The target is a bacterial YjbQ family protein.

Target sequence: MIFDHNIATRKRQEMINITNLVTADLEAENFKDGLCIVFVTHTTAALTINENADPDVPRDMLAKLTQLVPENDGYHHLEGNSDAHILSTLIGCSLNIPVVNGKMILGIWQGLFFVELDGPRQRRFKVKLLAG

Starting minibinder: SRRRMEIARQIQQLFDELAGLLKKYSRFRNDREFRELKDAQKRLQRRLQRRVKKNINTWSVADWEQYKNKAAEIKQQLKELIAKLLAEAAANGQ

Nothing here is measured at the bench: every structure and every change in binding is a model's prediction.

Problem: Does the Ala40Ile, Trp59Tyr variant hold onto the target as well as the starting binder?

Solution: No, it is predicted to hold on far less well. Originally, binder Ala40 rests against target Ile108 and Trp109, while binder Trp59, in a loop, lies against target Pro55 and hydrogen-bonds to target Asp56. The variant cannot be placed reliably on the target, so its contacts cannot show which mutation does the harm. The starting design remains the incumbent.

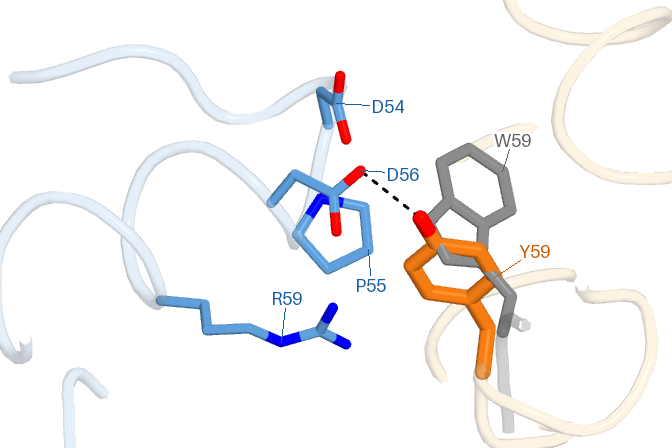
Trp59Tyr near target Pro55, Asp56 and Arg59, with the old side chain gray, the new one orange and target residues blue. Each close-up shows one of several predicted models, with close polar atoms joined by dashes; a bond that most other predictions lack is treated as absent in the text.

Problem: Does Arg43Thr compromise recognition of the target?

Solution: No, predicted recognition improves. Both side chains touch target Trp109 from the binder's second helix, and binder Lys70 loses some packing against target Ile108, so the contacts offer no clear explanation. Perhaps a compact, uncharged residue suits this spot beside the ring better than a long, flexible cation. Thr43 is carried forward.

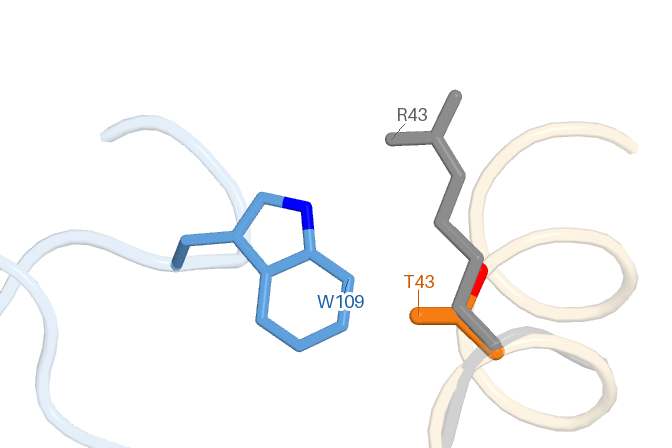
Arg43Thr beside target Trp109.

Problem: Are Lys70Met and Ile74Met, both in the third helix, worth making?

Solution: Probably not; binding is predicted to fall sharply. Lys70 hydrogen-bonds to target Asn52 and the backbone of target Ile108, whereas Met70 only touches target Ala53. Met74 keeps isoleucine's contact with target Ile108. The missing hydrogen bonds are a plausible cause, though neither mutation is tested alone. The incumbent stays.

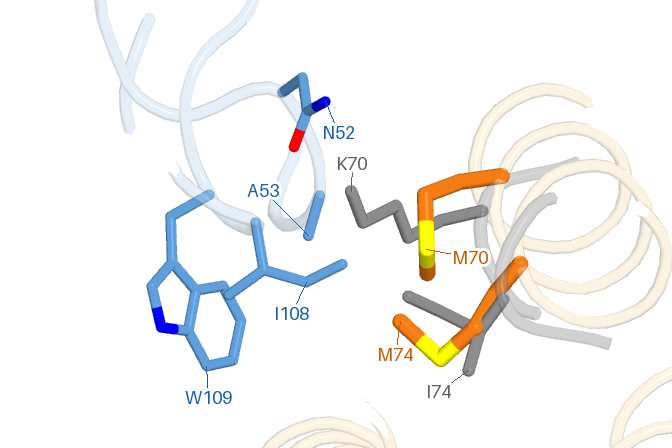
Lys70Met and Ile74Met with target Asn52, Ala53, Ile108 and Trp109.

Problem: Should Ala40Leu be considered a gain-of-binding variant?

Solution: No, it is predicted to lose binding. Leucine meets the same target residues as alanine, Ile108 and Trp109. Its extra bulk finds no new partner, which suggests that the second helix has little room to spare here. Ala40 stays.

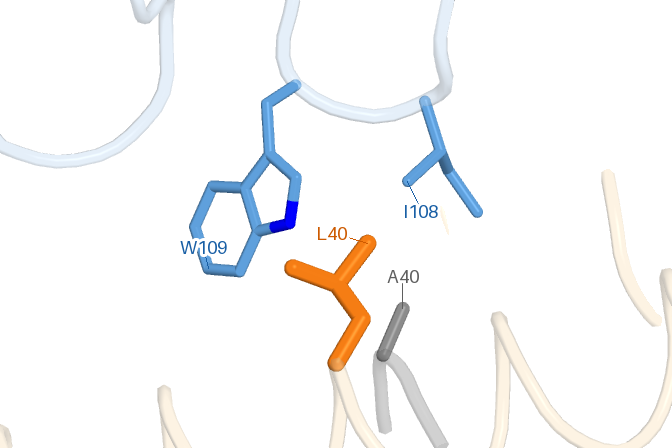
Ala40Leu beside target Ile108 and Trp109.

Problem: Compared with the incumbent, does the Leu37Tyr, Asn55Gly variant bind better?

Solution: Yes, modelled binding improves. Tyr37, in the second helix, leans on target Ile108 as leucine does, and binder position 55 has no lasting target contact either way. Target Trp109 gains a contact with binder Arg47 and loses one with binder Ala40. The ring may cover the target's isoleucine better, or glycine may ease a turn in the loop; their shares cannot be separated. Both mutations are carried forward.

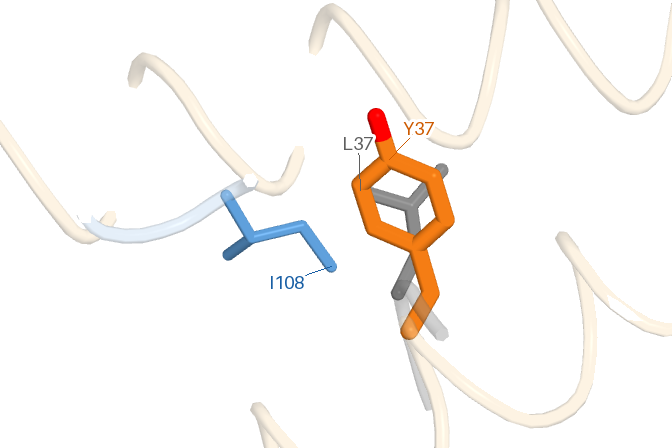
Leu37Tyr beside target Ile108.

Problem: With Ala40Ser and Asp63Glu, does the binder hold on as well as before?

Solution: No, its predicted hold is much weaker. Ser40 still touches target Ile108. Glu63, in the third helix, keeps both the contact with target Pro55 and the salt bridge to target Arg59. Unchanged partners do not explain the drop, though a hydroxyl beside a nonpolar surface or a longer acid could each carry a cost. Neither mutation is kept.

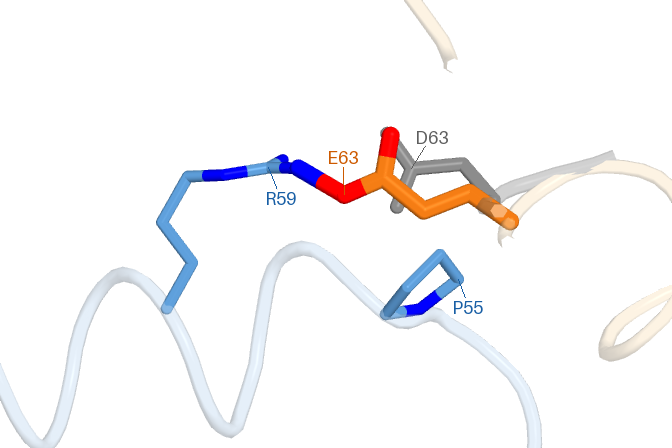
Asp63Glu with target Pro55 and Arg59.

Problem: Do Ala40Phe and Glu80Gln compromise recognition?

Solution: Yes, recognition is predicted to suffer. Phe40 reaches target Trp109 as well as Ile108, but neutral Gln80, in the third helix, gives up the salt bridge to target Lys103 and only grazes it. The lost charge pair, crowding at position 40, or both may be responsible. The incumbent stands.

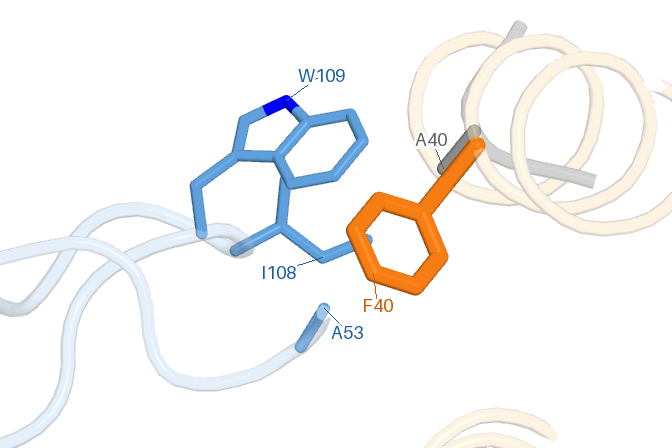
Ala40Phe among target Ala53, Ile108 and Trp109.

Problem: Is it worth introducing Gln13Glu and Ala90Glu?

Solution: Not for binding; little change is expected. These positions, in the first and third helices, make no sustained contact with the target before or after, so the added charges probably lie too far away to matter. Neither is adopted.

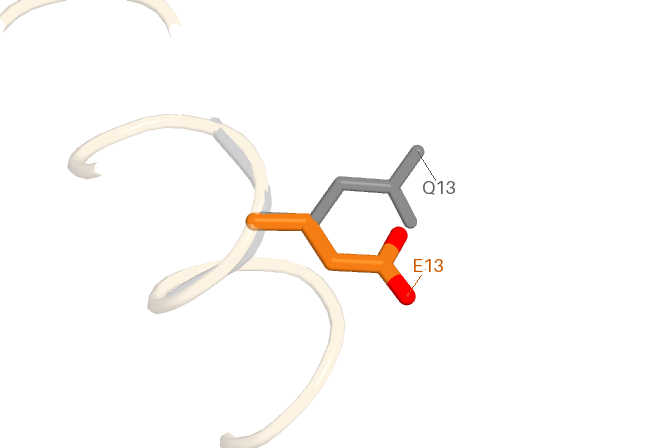
Gln13Glu, with no target residue near enough to draw.

Problem: Does Tyr37Val with Lys70Tyr count as a gain-of-binding variant?

Solution: No, the predicted effect is about neutral. The smaller Val37 scarcely reaches target Ile108. Tyr70 loses lysine's hydrogen bond to target Asn52, but keeps the one to the backbone of target Ile108 and adds contact with target Trp109. Binder Ala40 also regains that tryptophan, and binder Gln66 bonds to the backbone of target Asn52. Tyrosine's hydroxyl may stand in for lysine as a donor, although gains and losses could be cancelling. The incumbent is retained.

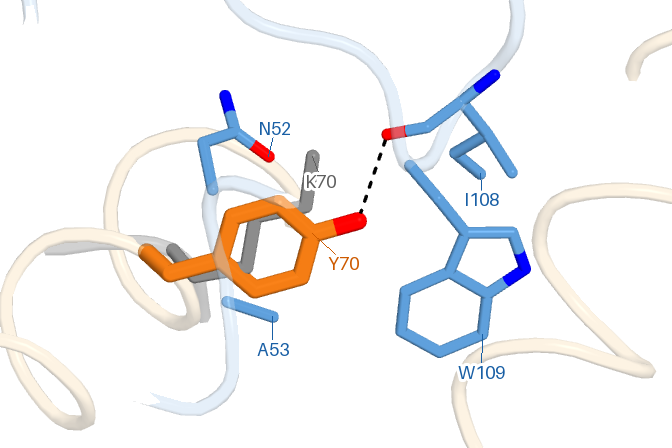
Lys70Tyr with target Asn52, Ala53, Ile108 and Trp109.

Problem: Set against the incumbent, does the Leu44Glu, Lys70Ile variant show improved binding?

Solution: No, computed binding declines steeply. In the second helix, Glu44 trades leucine's packing against target Trp109 for a hydrogen bond, and that ring loses binder Arg47 while gaining binder Ala40. Ile70 touches target Asn52 and Ala53 but makes neither of lysine's hydrogen bonds. A charge in a nonpolar patch and a missing donor could both hurt. The variant is dropped.

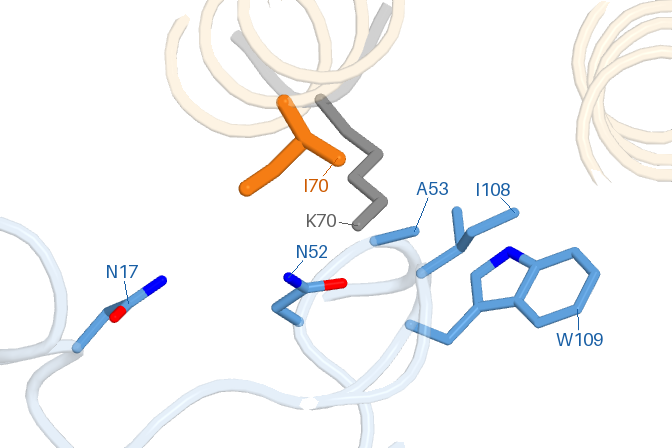
Lys70Ile near target Asn52, Ala53, Ile108 and Trp109.

Problem: Does the Gln66Pro variant keep the incumbent's grip?

Solution: No, it is expected to hold on less well. Gln66 lies against target Pro55, whereas Pro66 merely brushes target Asn52 and Ala53. Binder Asp63, Tyr67 and Lys70 each lose a packing contact, though binder Trp59 gains one with target Asp56. Proline lacks a backbone amide hydrogen and probably distorts the third helix, displacing its neighbours. Gln66 stays.

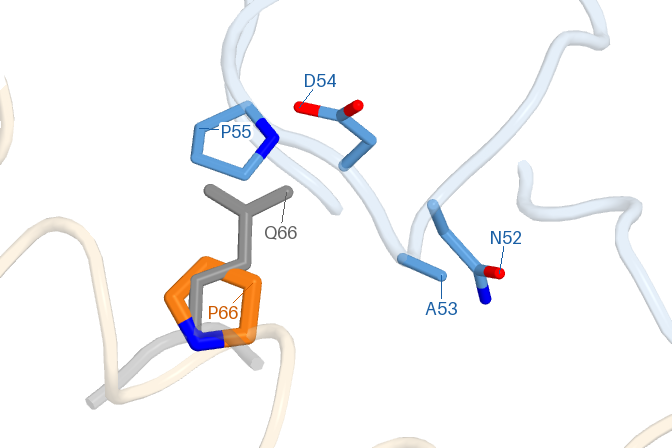
Gln66Pro near target Asn52, Ala53, Asp54 and Pro55.

Problem: Is recognition compromised by Asp63Leu and Lys70Val?

Solution: Yes, severely, according to the prediction. Leu63 stays against target Pro55 but cannot pair with target Arg59. Val70 stays against target Asn52 and Ala53 without lysine's hydrogen bonds. Nonpolar contact seems a poor substitute for these polar links, though the loss cannot be assigned to either mutation. The incumbent remains.

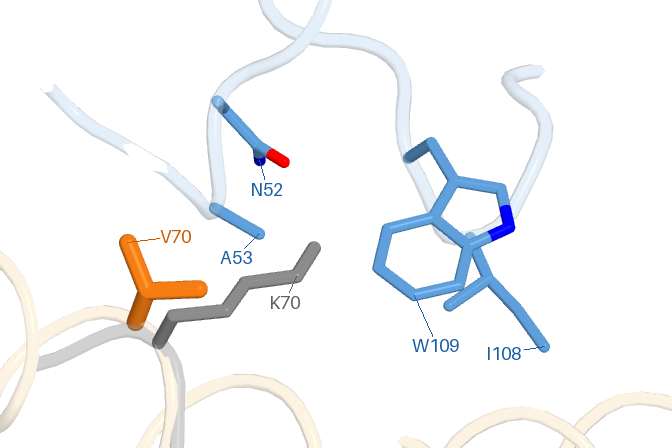
Lys70Val with target Asn52, Ala53, Ile108 and Trp109.

Problem: Would Asp63Gly with Glu73Asn be worthwhile?

Solution: Probably not; a large fall in binding is predicted. Gly63 loses the salt bridge to target Arg59 and most of the contact with target Pro55. Further along the helix, Asn73 gives up only a glancing touch on target Asn52. Position 63 is the likelier cause, since glycine also tends to destabilize helices, but it is not tested alone. Both mutations are set aside.

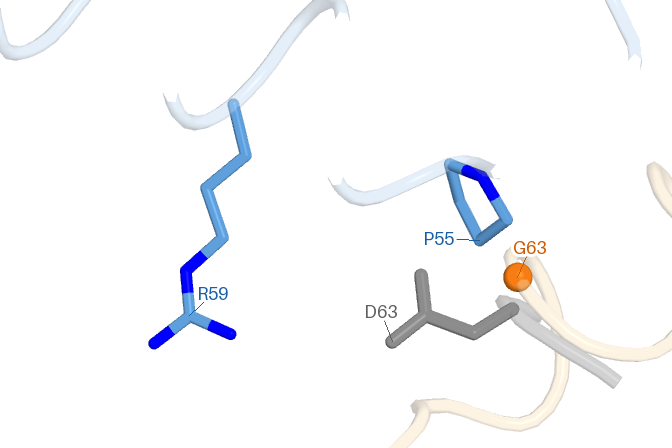
Asp63Gly beside target Pro55 and Arg59.

Problem: Is Tyr37Glu with Glu80Arg a gain-of-binding variant?

Solution: No, it loses binding in the model. Glu37 hardly meets target Ile108, Arg80 forfeits the salt bridge to target Lys103, and binder Arg47 slips off target Trp109. Both changes look mismatched: an acid by a hydrophobic residue, and a positive charge where the partner is also positive. The incumbent is unchanged.

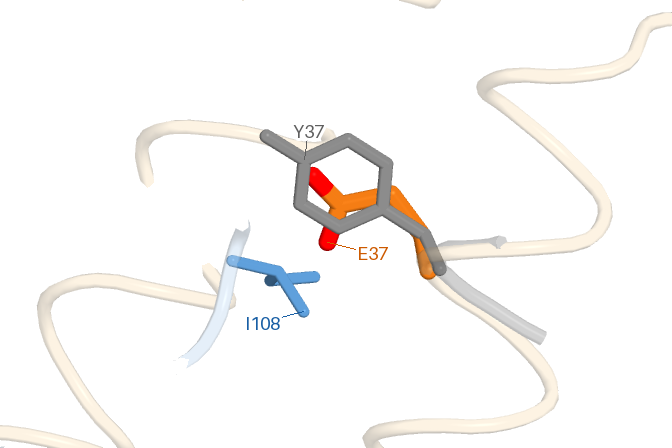
Tyr37Glu beside target Ile108.

Problem: Do Glu73Asn and Ile74Trp improve on the incumbent's binding?

Solution: No, predicted binding declines greatly. Ile74 only skims target Ile108, whereas Trp74 bonds to its backbone and presses against both it and target Trp109. Binder Arg47 also gains a salt bridge to target Asp54. In exchange, binder Ala40 leaves target Ile108, and position 73 loses its faint touch on target Asn52. These contacts do not readily explain so large a drop. Tryptophan may be too bulky, or Asn73, present in another poor variant, may weaken the helix. Neither is kept.

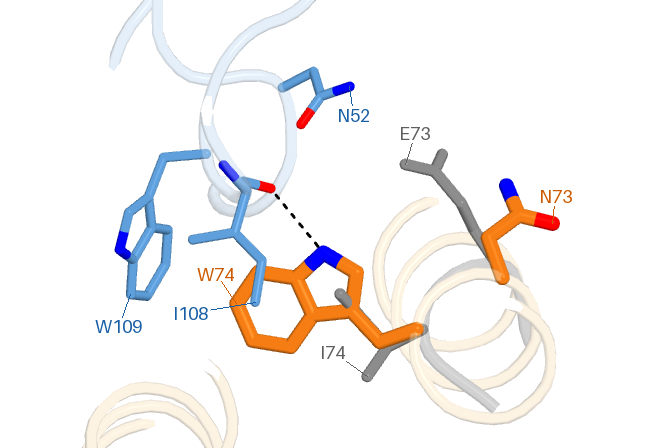
Ile74Trp and Glu73Asn with target Asn52, Ile108 and Trp109.

Problem: Does the Thr43Ile, Trp59Lys variant hold onto the target as well as the incumbent?

Solution: Yes, and it is predicted to hold even better. Ile43 keeps the contact with target Trp109. Binder Lys59 replaces tryptophan's contact with target Pro55 and hydrogen bond to target Asp56 with a salt bridge to that aspartate, despite lying near the positive target Arg59. Binder Arg51 shifts its salt bridge from target Asp56 to Asp54, and binder Tyr67 moves from target Ala53 to Pro55. The gain may come from a more hydrophobic position 43, better pairing with the acidic loop, or both. Both mutations are carried forward.

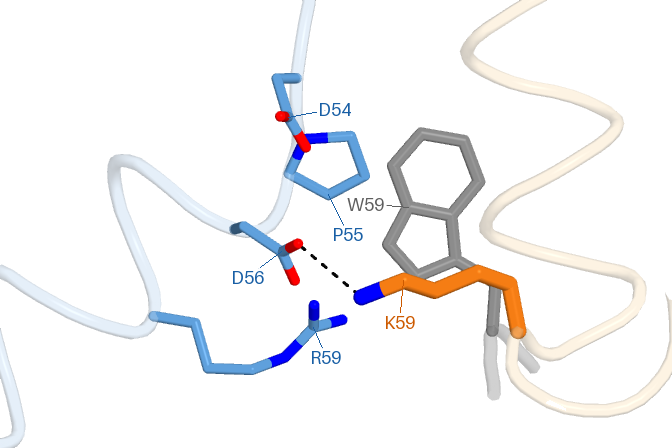
Trp59Lys with target Asp54, Pro55, Asp56 and Arg59.

This variant is the best overall, with a confidently modelled interface and far better predicted binding than the start. It differs from the start by Leu37Tyr, Arg43Ile, Asn55Gly and Trp59Lys.

Final sequence: SRRRMEIARQIQQLFDELAGLLKKYSRFRNDREFREYKDAQKILQRRLQRRVKKGINTKSVADWEQYKNKAAEIKQQLKELIAKLLAEAAANGQ

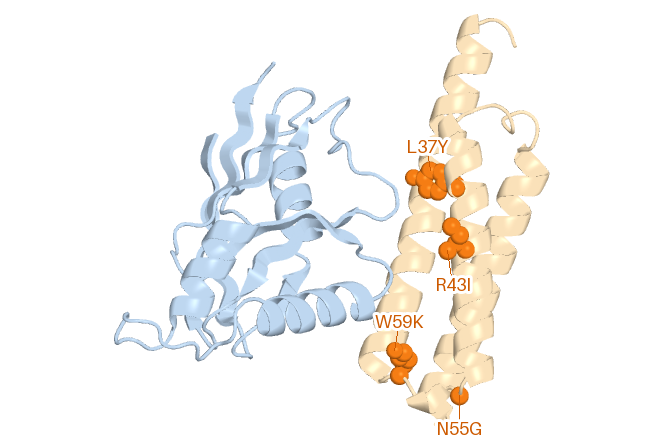
The final complex, with the target pale blue, the binder pale orange and side chains that differ from the start as orange spheres.

The predictions favor a binder that covers target Ile108 and Trp109 with closely fitted, largely nonpolar side chains. Binder Tyr37, Ala40 and Ile74 meet the isoleucine, while binder Ile43, Leu44 and the long side chain of Arg47 meet the tryptophan. Position 40 fares best as alanine.

Around this patch they favor complementary charges: binder Arg47, Arg51 and Lys59 opposite target Glu51, Asp54 and Asp56, and binder Asp63 and Glu80 opposite target Arg59 and Lys103. Binder Gln66 and Tyr67 cover target Pro55. Position 70 appears to need a hydrogen-bond donor that reaches the backbone of target Ile108, either lysine or possibly tyrosine.

The clearest things to avoid are leucine at binder position 40 and proline at 66, each tested alone. With less certainty, the paired mutations argue against acids at 37 or 44, extra bulk at 74, purely nonpolar side chains at 70, and replacing Asp63, Glu73 or Glu80.